Mutating a minibinder against a cyclophilin-like protein

The target is a cyclophilin-like domain-containing protein from Staphylococcaceae.

Target sequence: MNTVKIKVEDTIFTANFFDNPTAIEIENLLPLKLTMKELNNNEKYYNFPQNFSKNPQFIKQINKGDIMLYQDNCLVIFYKDFTTNIQYTPIGKINNVENLGIIDNSSDISVSFII

Starting binder sequence: NPPTNNERMVIRLRGLGATAARIQKTLKSEVRDNKDYIAQMKTKLSELKESADAYEKKRRLYKRVIRLGKESIKDLKRLIRENRRRVREERRQQ

This is the structural model for those sequences.
Amino acid sequence: MNTVKIKVEDTIFTANFFDNPTAIEIENLLPLKLTMKELNNNEKYYNFPQNFSKNPQFIKQINKGDIMLYQDNCLVIFYKDFTTNIQYTPIGKINNVENLGIIDNSSDISVSFII
Amino acid sequence: NPPTNNERMVIRLRGLGATAARIQKTLKSEVRDNKDYIAQMKTKLSELKESADAYEKKRRLYKRVIRLGKESIKDLKRLIRENRRRVREERRQQ
Repeated sequence: MNTVKIKVEDTIFTANFFDNPTAIEIENLLPLKLTMKELNNNEKYYNFPQNFSKNPQFIKQINKGDIMLYQDNCLVIFYKDFTTNIQYTPIGKINNVENLGIIDNSSDISVSFII
Repeated sequence: NPPTNNERMVIRLRGLGATAARIQKTLKSEVRDNKDYIAQMKTKLSELKESADAYEKKRRLYKRVIRLGKESIKDLKRLIRENRRRVREERRQQ
């Protein structure tokens, strides 16, 4: 696992990116500053213009702080717990989830991913 | 021909009940996001310009993703033009 800093406004989160091929491909693009959009009152997402390798898995239980790839190109940060039948490729997990309330809103957010 | 990732996004949004006007705004925001992403990759490429050595792999990566970003913008602009008729149609019905 590799530690990535995730900065939203004045808050810095740490996340662990997994050692799978997909997470490594995304890590190789960092640092990045992304405008992430809201969906379903539980996620912020960003659509990359390119595809990554993927290994979609049935997760079932999503937990706040989970970072996933949806389909081929959509990076997702989840900020709520819920269950789902949607498959994702696991990318990483935010460690200090107690502060994620700052992104629990309907707004686009600017997210900086820093190695 | 399989749908592009951007076409999949539009299909998903329609399935969630998004209006044509909402989809138009989303498509335009995706164009801005892709332009910003390309700018970030160009900056990374410029930073490697002075070093010709062990970074060849990253140089090839950044050039590839810049090309794919430009292709995505072209695809998004096509979808924006196509969706314009639906926006006009929905406005006349409302």

All structures and effects described here are computed rather than measured, so real binding may differ.

The first variant carries R32→K in the binder's helix 2 and E71→R in helix 3. Honestly, it looks like a wash in the prediction. Neither position has a steady contact with the target before or after, which may be why even a charge reversal passes unnoticed. The starting design remains the current lead.

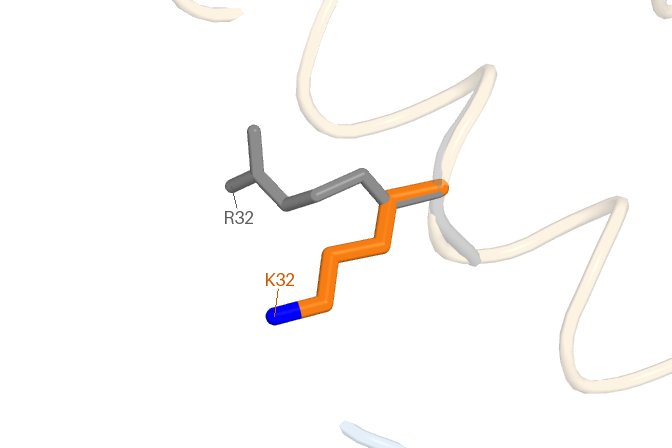
R32→K, with no target residue near enough to draw; close-ups show the old side chain in gray, the new one in orange and target residues in blue. Dashes in these pictures mark polar contacts in a single prediction; the text follows the consensus of the predictions, so the two can differ.

Once R12→L in helix 1 and Y62→R in helix 3 are in the sequence, affinity is expected to be far lower. In the current lead, R12 rests against target Y70, while binder Y62 only grazes target N28. The variant cannot be placed reliably on the target. Leucine may lack the reach that lets arginine lie against the tyrosine, but either mutation could be responsible, and both are dropped.

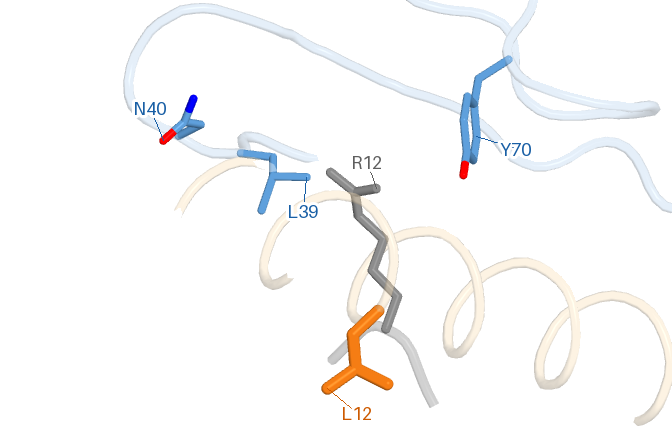
R12→L beside target L39, N40 and Y70.

Modeling suggests that, upon D33→E and Q40→N in helix 2, the binder loses affinity. Binder D33 normally forms a salt bridge with target K37 and touches Y46, while binder Q40 lies against target K33 and hydrogen-bonds to its backbone. Each mutation keeps the functional group but changes its reach by one carbon. No dependable bound structure emerges, which hints that length matters at one or both sites. Neither is kept.

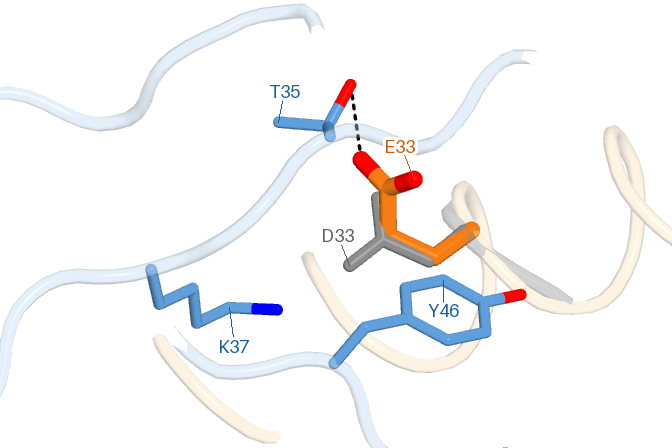
D33→E with target T35, K37 and Y46.

What Q40→I and K44→A do together, basically, is reduce predicted binding. The original helix 2 residues both hydrogen-bond to the target's backbone, Q40 at K33 and K44 at L29 and P31. Isoleucine and alanine side chains cannot make such bonds, a plausible reason for the loss, although the variant's placement is too uncertain to check. The current lead stands.

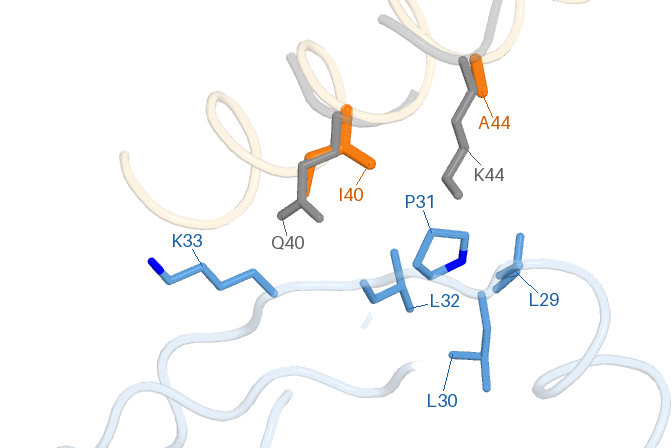
Q40→I and K44→A along the target stretch from L29 to K33.

The variant with S29→Q in helix 2 and L61→R in helix 3 looks, honestly, about even in the prediction. Binder position 29 trades a hydrogen bond to target K37 for packing against it, and position 61 loses its contact with target L29. Meanwhile, hydrogen bonds appear from binder E30 to target N47 and from the backbone of binder D33 to target Y46. Gains and losses may cancel, and the pair is not adopted.

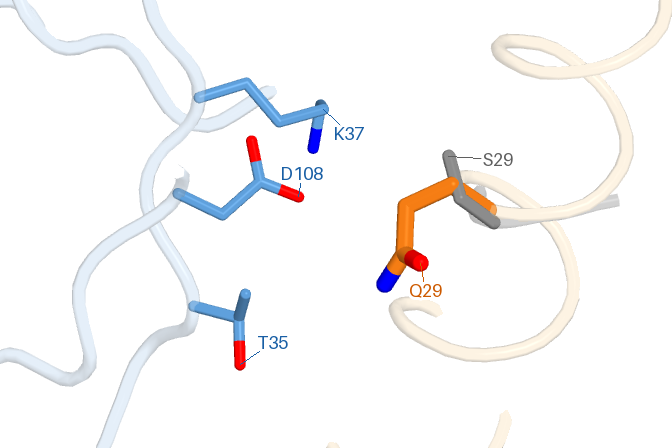
S29→Q near target T35, K37 and D108.

Once E30→D is in helix 2, predicted affinity is about the same. The shorter acid still forms the salt bridge with target K37, perhaps because a flexible lysine can adjust to its partner. Binder D33 comes off target Y46, while binder M9, L16 and T26 settle against target Y45, L39 and K37, respectively. The current lead keeps E30.

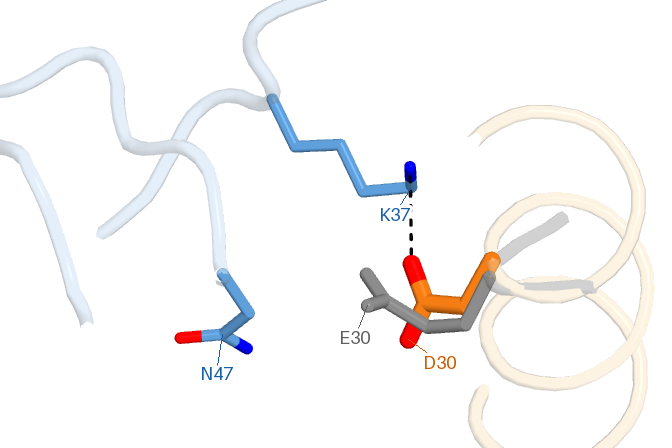
E30→D with target K37 and N47.

Modeling suggests that, with L61→M and V65→N in helix 3, the binder gains affinity. Methionine preserves the hydrophobic contact with target L29, whereas N65 only brushes target L29 and Q50, having given up valine's packing against Q50. Farther away, binder L16 now meets target L39, and binder T26 meets target K37. The benefit may come from how the whole binder sits, and it cannot be assigned to either mutation alone. Both enter the current lead.

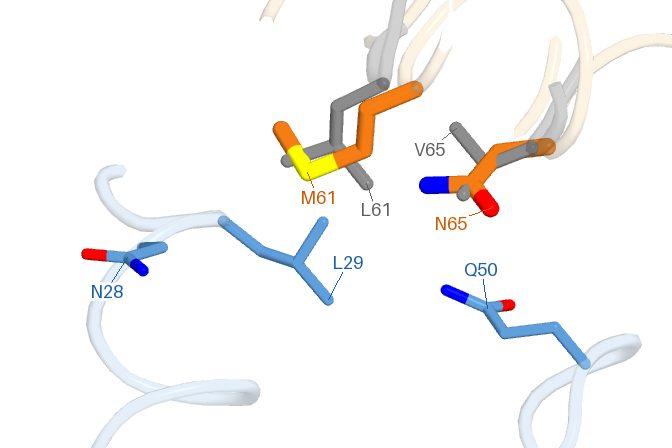
L61→M and V65→N near target N28, L29 and Q50.

What N5→S in helix 1 and Y37→V in helix 2 do is sharply reduce predicted binding. Binder Y37 nestles among target L32, F48, P49 and Q50 and hydrogen-bonds to Q50. Binder N5 hydrogen-bonds to target N51 and touches N73. The variant yields no trustworthy complex. A small, branched valine probably cannot cover the surface that an aromatic ring does, though the serine may also contribute. Both are discarded.

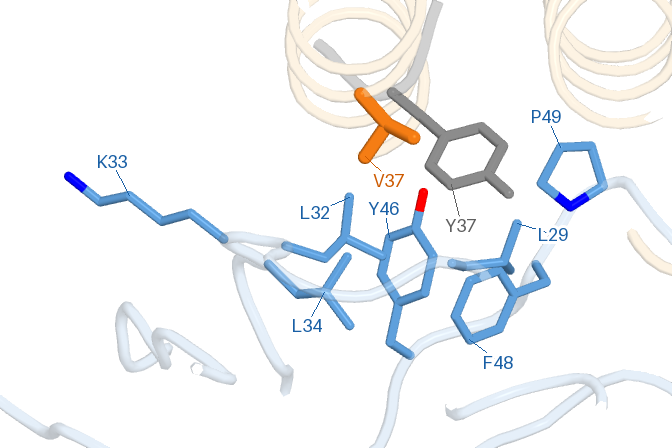
Y37→V among target residues including L32, Y46, F48 and P49.

Honestly, pairing E30→D in helix 2 with S72→A in helix 3 looks like a step backward in the model. The salt bridge to target K37 survives, but binder position 72 loses target P49, and binder D33 again leaves target Y46. A new hydrogen bond from binder R8 to target Q71 and packing of binder M9 against target Y45 do not make up the difference. Since E30→D alone is neutral, suspicion falls on S72→A, although that comparison uses an earlier lead. Neither is retained.

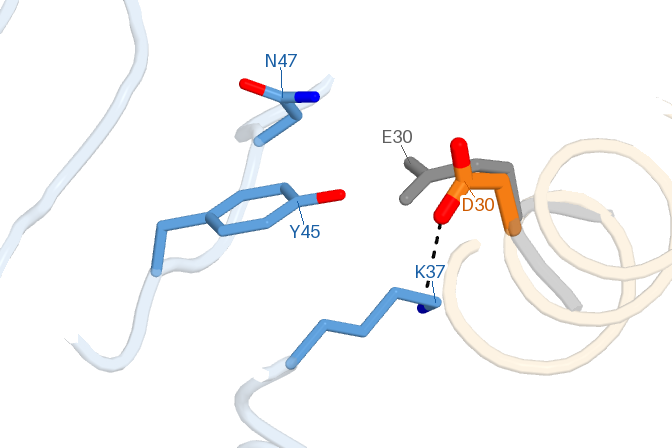
E30→D with target K37, Y45 and N47.

Once Y37→L and Q40→D are in helix 2, affinity is expected to fall steeply. No reliable bound arrangement is found, so only the old contacts can guide us. Leucine is hydrophobic but lacks the flat ring that lies against target F48 and P49. Aspartate is shorter than glutamine and has no amide to donate a hydrogen bond to the backbone of target K33. Both losses may matter, and the current lead is unchanged.

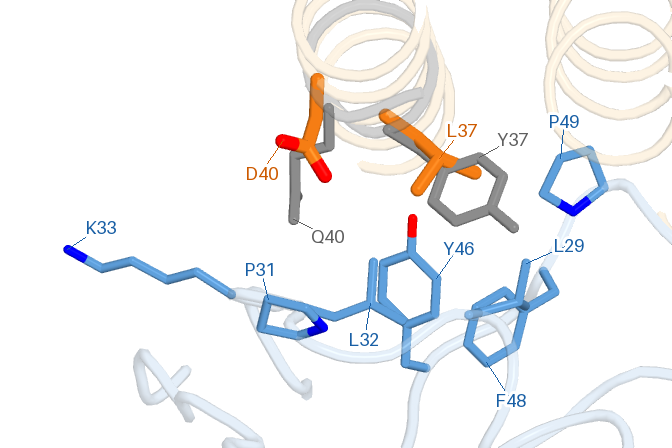
Y37→L and Q40→D near target residues including L32, K33, F48 and P49.

Modeling suggests that, upon N5→M in helix 1 and N65→H in helix 3, the binder roughly retains its affinity. M5 gives up a hydrogen bond but spreads over target P49, Q50, N51 and N73. H65 contacts target L29 and Q50, and both it and binder R64 hydrogen-bond to Q50. However, binder Y37 loses its hold on Q50, and binder T26 leaves target K37. The new contacts seem to replace old ones without adding to them, and the mutations are left behind.

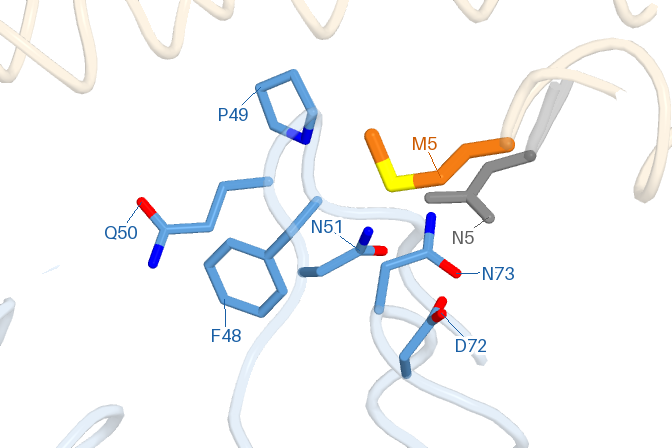
N5→M near target residues including P49, Q50, N51 and N73.

What Q40→V does on its own, basically, is weaken predicted binding. This isolates the helix 2 glutamine, so far changed only alongside other residues. Valine cannot reproduce its side-chain hydrogen bond to the backbone of target K33, and it is also less comfortable in a helix. These are inferences, because the variant has no well-defined position on the target. Q40 stays.

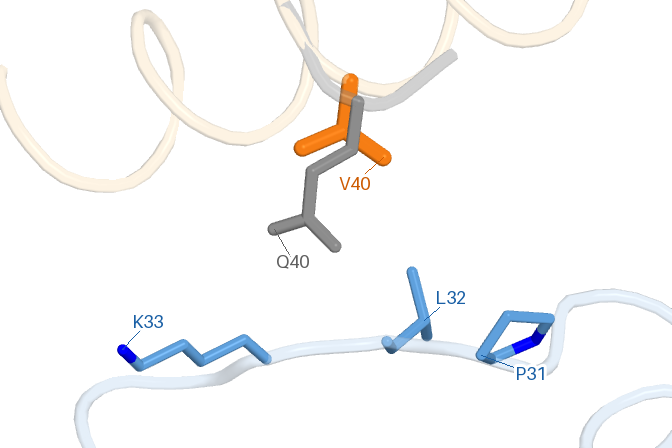
Q40→V with target P31, L32 and K33.

The Q40→Y mutant, honestly, also looks like a step backward in the prediction. Tyrosine offers plenty of surface and can donate a hydrogen bond, but its hydroxyl sits at the far end of a rigid ring. Again the binder's placement is unresolved. The backbone at target K33 probably calls for a donor with glutamine's particular length and flexibility, and the current lead keeps it.

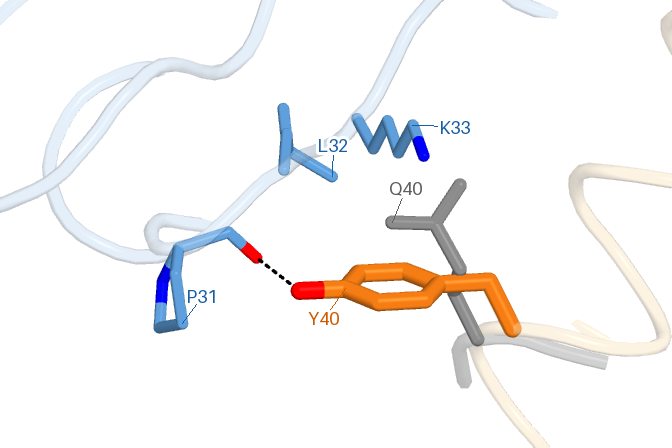
Q40→Y with target P31, L32 and K33.

Once K57→Q is in helix 3, affinity is predicted to be much higher. Neither the lysine nor the glutamine makes a steady contact with the target, so direct contacts do not explain the result. Removing a positive charge might alter local electrostatics or the way the helix sits, but that is conjecture. The gain does belong to this single mutation, which joins the current lead.

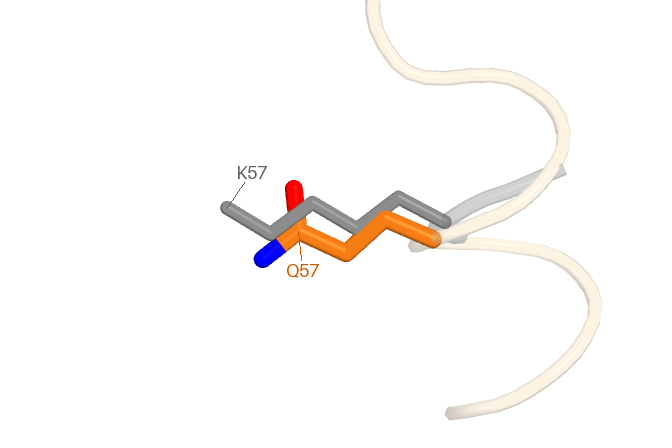
K57→Q, with no target residue close enough to show.

Modeling suggests that, with M9→I in helix 1 and E30→P in helix 2, the binder loses a great deal of affinity. Position 9 skims target N47 either way, but proline removes position 30's salt bridge to target K37. Binder R12, L16 and N65 also stop packing against target Y70, L39 and Q50, respectively, though binder Q40 picks up target L32. Proline lacks the backbone NH used in helical hydrogen bonding, so a distorted helix could explain such scattered losses. The pair is rejected.

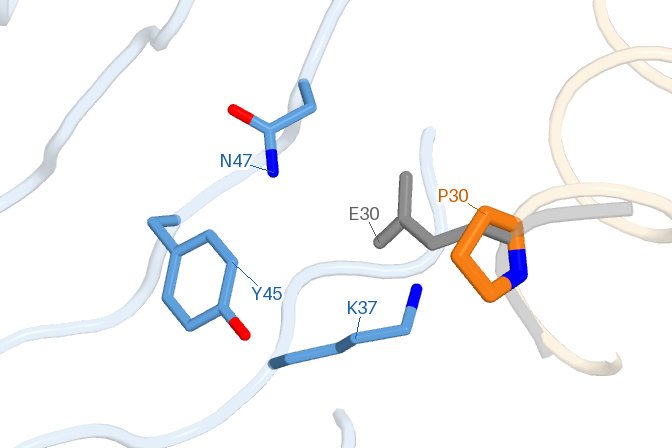
E30→P near target K37, Y45 and N47.

What A54→D in a loop and G69→A in helix 3 do, basically, is boost predicted binding. D54 has no lasting target contact, but alanine's methyl group rests on target P49, which glycine hardly reaches. Binder L68 also meets P49, and binder E30 gains a hydrogen bond to target N47. In exchange, binder S72 and Y37 lose packing against target P49 and L32, respectively, and binder N65 loses a hydrogen bond it has by now formed to target Q50. A snugger fit around P49 and a steadier helix are plausible causes, though the loop mutation may contribute. Both are carried forward.

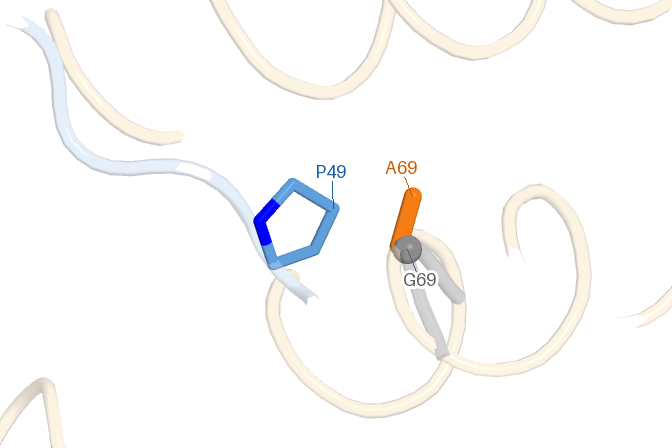
G69→A beside target P49.

Honestly, the N65→Y mutant looks like a wash in the model. In the current lead, this helix 3 asparagine lies against target Q50. Tyrosine keeps that contact and extends to target L29, yet the extra surface brings no clear benefit, perhaps because binder M61 already covers that leucine. N65 is retained.

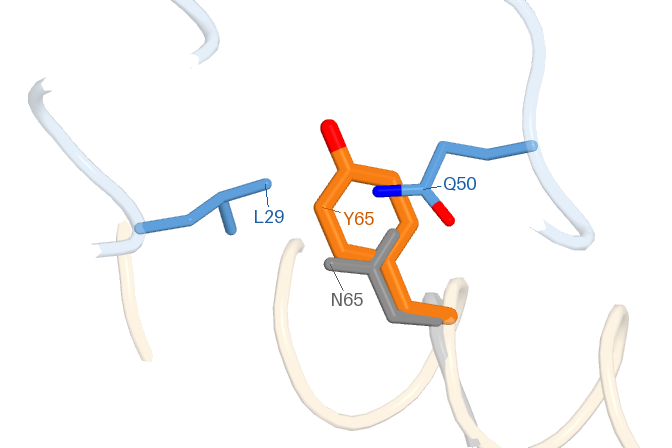
N65→Y with target L29 and Q50.

The best design overall carries A54→D, K57→Q, L61→M, V65→N and G69→A. It is predicted to bind far better than the starting design, and its interface is modeled with confidence.

Final binder sequence: NPPTNNERMVIRLRGLGATAARIQKTLKSEVRDNKDYIAQMKTKLSELKESADDYEQKRRMYKRNIRLAKESIKDLKRLIRENRRRVREERRQQ

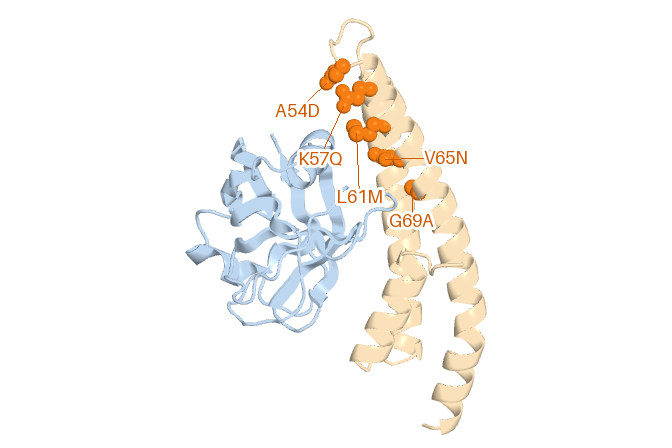
The whole final complex, with the target in pale blue, the binder in pale orange and the side chains that differ from the start as orange spheres.

The predictions favor a binder built around helix 2. It should offer the aromatic Y37 to target F48, P49 and Q50, and hydrogen-bond donors at Q40 and K44 to the target backbone at K33, L29 and P31. The case for glutamine at 40 is the most direct, since Y37 and K44 are changed only in pairs. Acidic side chains at binder positions 30 and 33 complement target K37, and position 30 can accept either acid.

On the flanking helices, the predictions favor binder R12 against target Y70 and L16 against target L39, with binder N5 and R8 meeting target N51 and D72. Helix 3 does best with methionine at 61 against target L29, and with L68 and a small alanine at 69 against target P49, while position 65 accepts varied side chains. Glutamine is strongly preferred to lysine at binder position 57, despite making no steady contact.

The predictions argue against shrinking binder Y37 to an aliphatic residue, replacing Q40, putting proline into helix 2, or giving up contact with target P49 without a substitute. They also give little reason to add bulk merely to touch more of the target.